User: Which surface does this nanobody cover on its target, a Gfo/Idh/MocA-like oxidoreductase N-terminal domain-containing protein from Bacillota?

Target: MINFGIIGAGNIANRFADSLSHFKDANLYAVACRGIEKAAAFQRKHPCQLIYDDYDELLSNKDIDIVYIAVPHGFHYLWISKALKKGKAVLCEKPATLNAEQMKSAK

Starting nanobody: QVQLQESGGGLVQAGGSLRLSCKASGITSNIIIVTWYRQAPGKERELVALILGNVFTGTVDSVKGRFTISRDNVQNTVYLEMNNLKPEDTAVYYCNAFDGSSPDDYWGQGTQVTVSS

Reply: It covers a largely hydrophobic face made of target strands (I2, F4, I66, A89, L91) and a helix (I12, R15, F16, S19), bordered by loops around K24 and E93. All the structures and binding effects here are computed by a prediction model, with none measured in a laboratory. Numbering runs sequentially along each chain, without an antibody scheme.

User: Each design edits the template, meaning the best design so far. What does G to R at position 53 do?

Reply: This CDR2 glycine only grazes target L91. The edit is predicted to impair binding. The design has no reliable pose, so contacts cannot explain the loss.

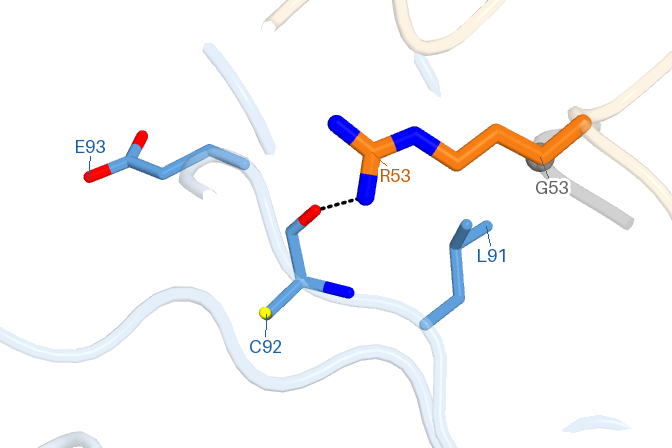
G to R at position 53 near target L91, C92 and E93, with the old side chain gray, the new one orange and target residues blue. Only one of the repeated predictions is pictured each time, with dashes for its possible hydrogen bonds; the discussion ignores those that don't recur across predictions.

User: What about I to S at position 33, N to D at 96 and F to L at 98?

Reply: I33 in CDR1 rests on target F16. In CDR3, N96 hydrogen-bonds to target R15, and F98 lies against I12 and R15. The combination is predicted to be tolerated. S33 keeps no stable contact, but D96 forms a salt bridge with R15 and L98 additionally reaches F16, so gains and losses may cancel. The starting design remains the template.

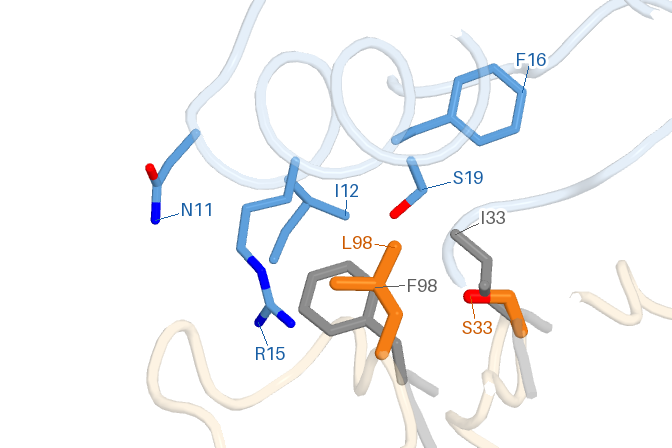
F to L at position 98 and I to S at 33, near target I12, R15, F16 and S19.

User: And G to R at position 53 together with G to S at 58?

Reply: These CDR2 glycines brush target L91 and F23, respectively. This design is predicted to bind more weakly. R53 merely skims target C92 and P95, while S58 meets F23 and hydrogen-bonds to D25. The arginine may be poorly accommodated here, though the contacts do not settle that.

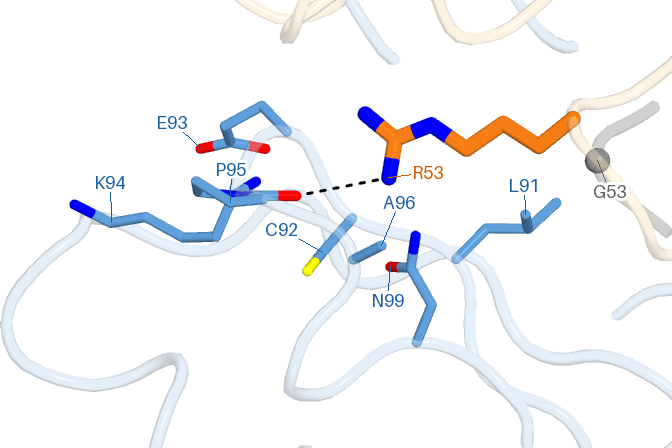
G to R at position 53, beside the target stretch from L91 to A96.

User: How about L to A at position 50, F to W at 98 and P to K at 103?

Reply: L50 in CDR2 contacts target S19 and F23, F98 covers I12 and R15, and P103 in CDR3 grazes N11. Predicted binding is about the same, so the template stays. A50 retains only F23, W98 keeps the phenylalanine's partners, and K103 finds no lasting contact. Position 98 seems to accept different large hydrophobic side chains.

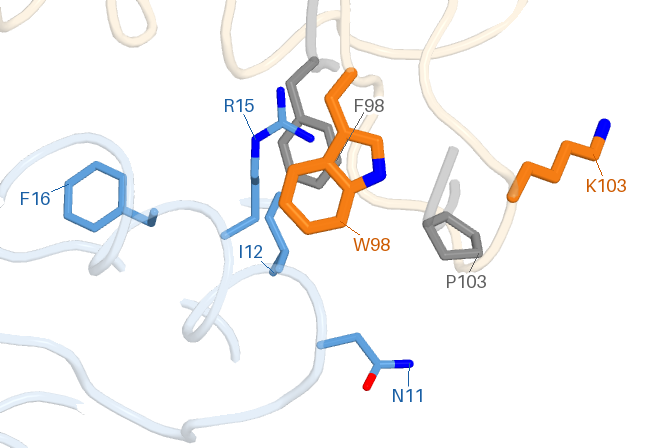
F to W at position 98 and P to K at 103, near target N11, I12, R15 and F16.

User: What happens with L to N at position 52?

Reply: L52 in CDR2 sits among target F4, F16 and L91. The edit brings a large predicted loss, and no trustworthy pose emerges. Asparagine is close to leucine in size, so the likely problem is burying a polar amide among hydrophobic groups that offer it no hydrogen bonds.

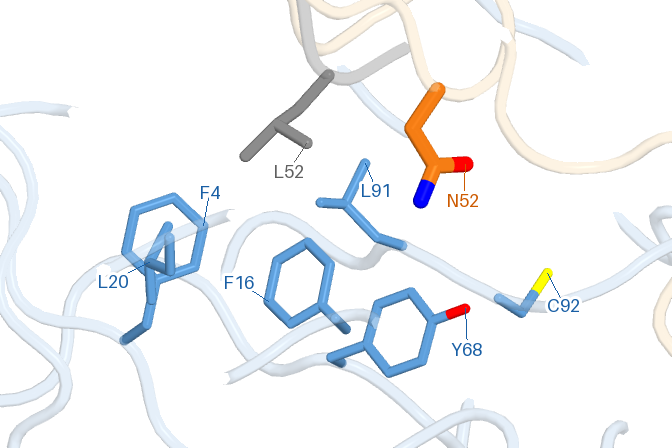
L to N at position 52, among target F4, F16, L20, Y68 and L91.

User: And V to L at position 55?

Reply: V55 in CDR2 lies against target I66 and A89. The edit is predicted to be tolerated, and the template is unchanged. Leucine keeps those partners and adds V90 and L91. The strands apparently have room for it, but broader contact does not guarantee a gain.

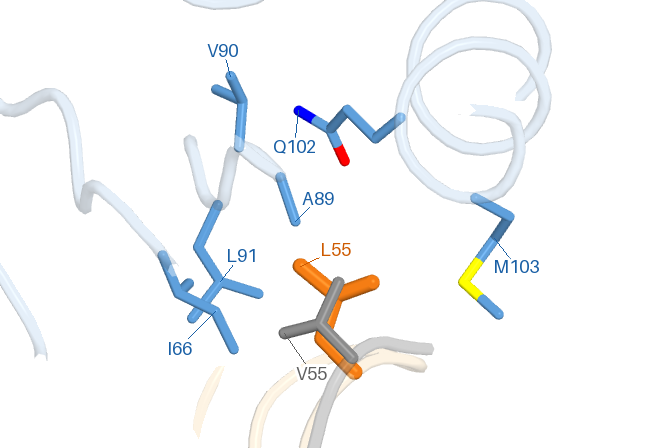
V to L at position 55, near target I66, A89, V90 and L91.

User: What does I to M at position 33 do?

Reply: The isoleucine rests on target F16. Its replacement is predicted to improve binding, and this design becomes the template. M33 contacts target S19 instead, while binder I32 picks up target Y68 and binder V60 picks up F23. Flexible, unbranched methionine may fit the helix better. The added contacts are not a sufficient explanation, since both also appear in the design carrying S33.

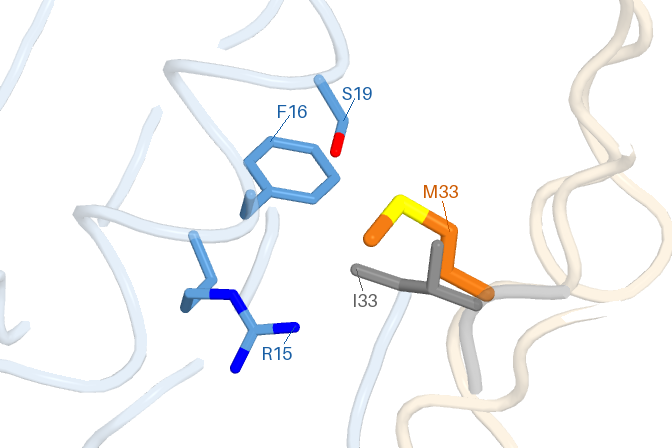
I to M at position 33, beside target R15, F16 and S19.

User: What about N to R at position 30 with L to D at 52?

Reply: N30 in CDR1 hydrogen-bonds to the backbone of target C92 and E93 and lies against E93 and K94. L52 is nestled among F4, F16 and L91. The pair is predicted to be severely damaging, and the complex cannot be modelled with confidence. Burying aspartate's charge is the likely culprit, given the asparagine result at 52, but R30 may contribute.

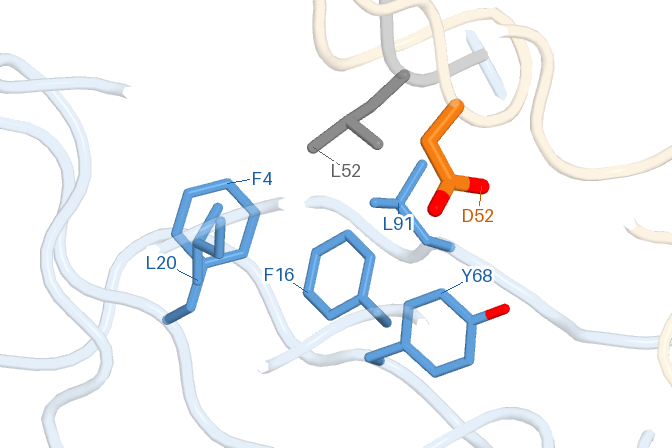
L to D at position 52, among target F4, F16, L20, Y68 and L91.

User: And S to Y at position 29, G to R at 53 and G to S at 58?

Reply: S29 in CDR1 has only a glancing contact with target E93, as the glycines do with L91 and F23. Together the edits are predicted to be advantageous, and all enter the template. Y29 rests on target P95, R53 lies along L91 and hydrogen-bonds to the C92 backbone, and S58 engages F23 and D25. The same CDR2 pair gives a predicted loss without M33 and Y29, so its value seems to depend on its surroundings, perhaps on whether the arginine can reach that backbone.

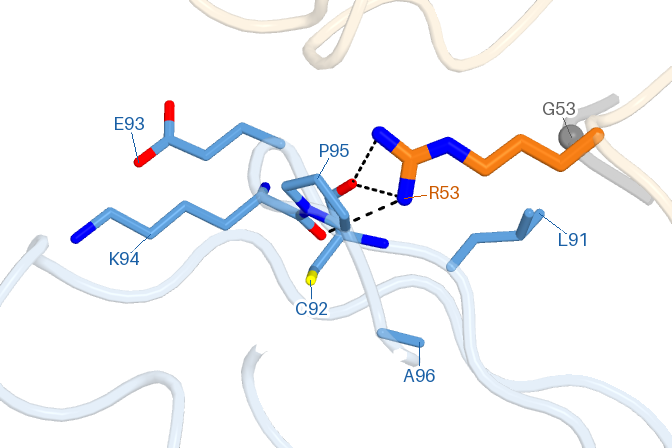
G to R at position 53, alongside the target stretch from L91 to A96.

User: How do F to M at position 56, N to Y at 96 and S to I at 102 fare?

Reply: F56 in CDR2 contacts target I2, F4, D25 and A26. In CDR3, N96 now only skims R15, and S102 skims I12. The design is predicted to bind far more weakly and has no dependable pose. Losing the well-packed aromatic ring is a plausible cause, but the bulkier CDR3 residues could also interfere.

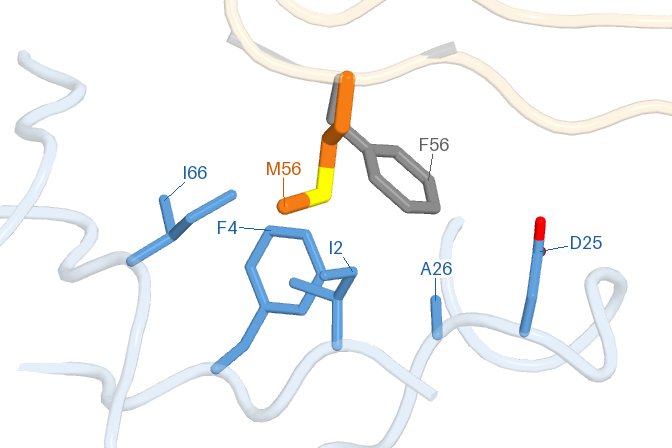
F to M at position 56 near target I2, F4, D25, A26 and I66, with the variant laid onto the earlier design's pose.

User: What about N to G at position 30?

Reply: In this template, N30 lightly brushes target E93, K94 and P95. Predicted binding is essentially unchanged, and N30 stays. Glycine just grazes E93, and binder Y29 loses target P95. The asparagine seems to contribute little here.

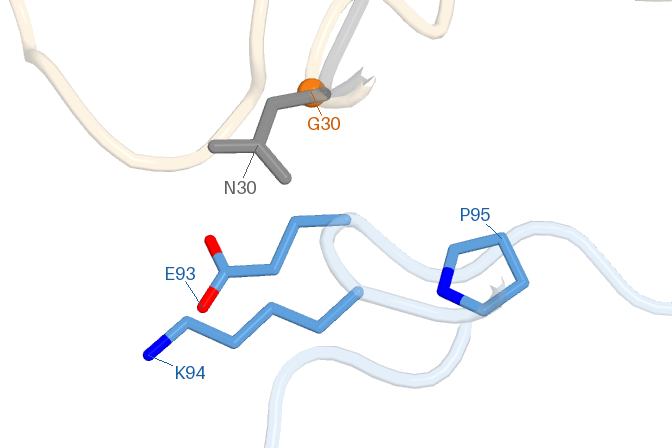
N to G at position 30, near target E93, K94 and P95.

User: And P to A at position 103 with D to R at 104?

Reply: Neither CDR3 residue holds a stable contact with the target. The result is a predicted gain, and both edits carry forward. A103 only grazes target I12, and R104 has no steady partner. Elsewhere, binder F56 reaches target I66 and binder K64 forms a salt bridge with D25, while Y29 loses P95. The effect may be indirect, through loop shape or charge, and neither edit can be credited alone.

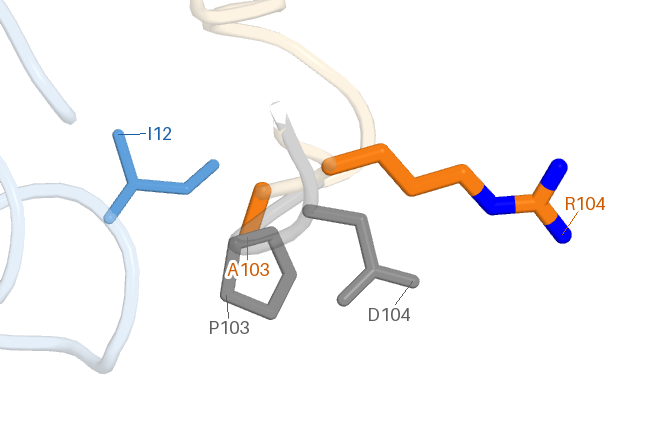
P to A at position 103 and D to R at 104, with target I12.

User: What does N to G at position 30 do in this template?

Reply: Here N30 lies against target E93. The edit is predicted to be tolerated, leaving the template as it is. Glycine barely reaches E93, binder Y29 regains target P95, and binder V55 loses L91. This again suggests that the side chain at 30 is dispensable.

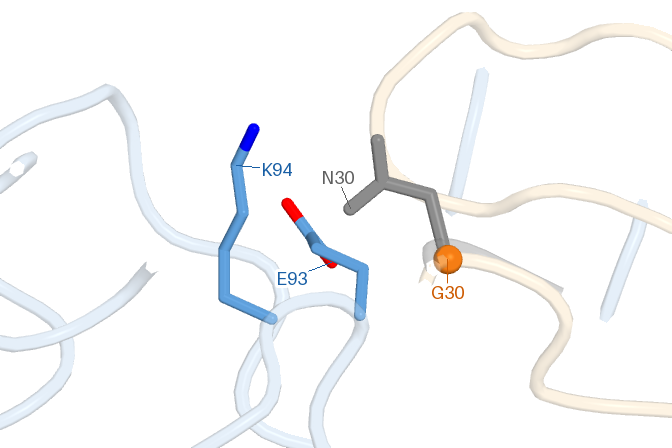
N to G at position 30, near target E93 and K94.

User: How about S to N at position 58, S to Y at 101 and D to Y at 105?

Reply: S58 contacts target F23 and hydrogen-bonds to D25. In CDR3, S101 brushes I12 and E93, and D105 forms a salt bridge with R15. These edits are predicted to impair binding greatly, with no credible pose. Tyrosine cannot replace aspartate's charge, so losing the salt bridge may matter, although the other edits could share the blame.

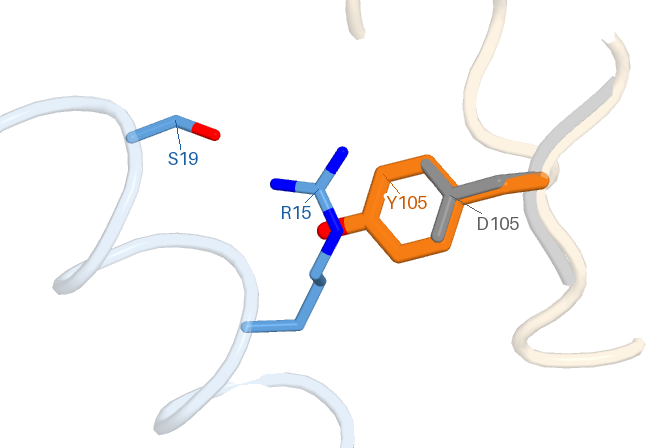
D to Y at position 105 near target R15 and S19, with the variant laid onto the earlier design's pose.

User: And Y to S at position 29 with V to L at 55?

Reply: Y29 now only grazes target K94, while V55 sits on I66 and L91. This design is predicted to bind more tightly and becomes the template. The restored S29 skims E93, and L55 keeps valine's partners. Leucine may fill the space better, but alone in the starting design it makes little predicted difference, so the contacts leave the gain unexplained.

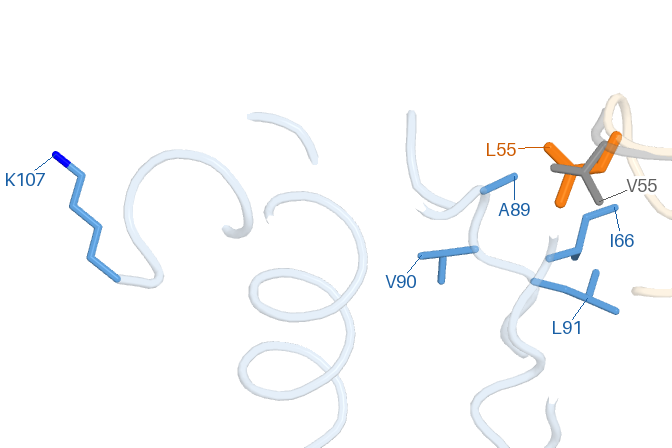
V to L at position 55, near target I66, A89, V90 and L91.

User: What about I to E at position 32, L to F at 55 and T to N at 59?

Reply: I32 in CDR1 lies against target Y68, L91 and E93, L55 against I66 and L91, and T59 in CDR2 just brushes F23. The predicted loss is large, and the design finds no convincing pose. Glutamate would put a charge near hydrophobic residues and acidic E93, and phenylalanine might crowd the strands, but the effects cannot be separated.

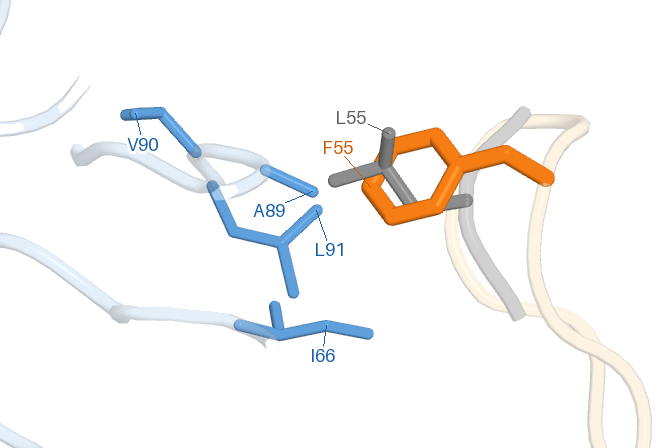
L to F at position 55, near target I66, A89, V90 and L91.

User: Which design is best overall, and what does this target want?

Reply: The best is the template carrying M33, R53, L55, S58, A103 and R104. It has a confidently modelled interface and is predicted to bind far more tightly than the start.

Final nanobody: QVQLQESGGGLVQAGGSLRLSCKASGITSNIIMVTWYRQAPGKERELVALILRNLFTSTVDSVKGRFTISRDNVQNTVYLEMNNLKPEDTAVYYCNAFDGSSARDYWGQGTQVTVSS

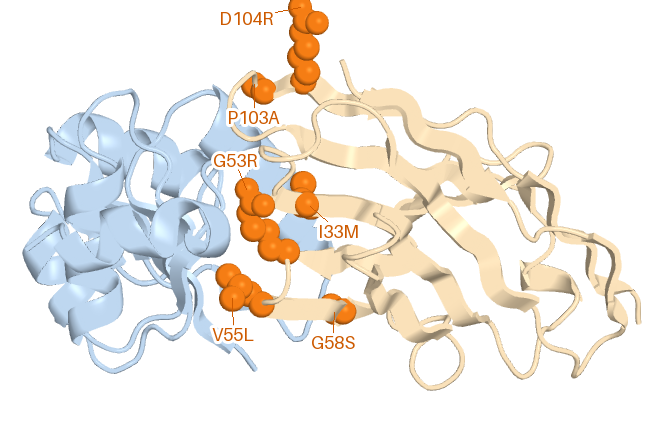
The whole final complex, with the target pale blue, the binder pale orange and side chains that differ from the start as orange spheres.

The predictions favor a hydrophobic center built mainly from CDR2. The clearest requirement is a nonpolar side chain like leucine at binder position 52, facing target F4, F16 and L91. Around it, they favor F56 against target I2 and F4, aliphatic residues at 32 and 55 against the strands, and methionine at 33 beside the helix. Position 98 accepts several large hydrophobic residues over target I12 and R15.

At the rim, the favored design has polar partners: binder D105 and N96 for target R15, D61 for K24, S58 for D25, and R53 for the backbone of C92 and E93. That arginine is favored only in some backgrounds, and positions 29 and 30 need no large side chain.

Above all, the predictions argue against polar or charged residues at 52. Less certainly, because those edits come in groups, they argue against an acid at 32, an aromatic ring at 55, and giving up F56 or the salt bridge from D105.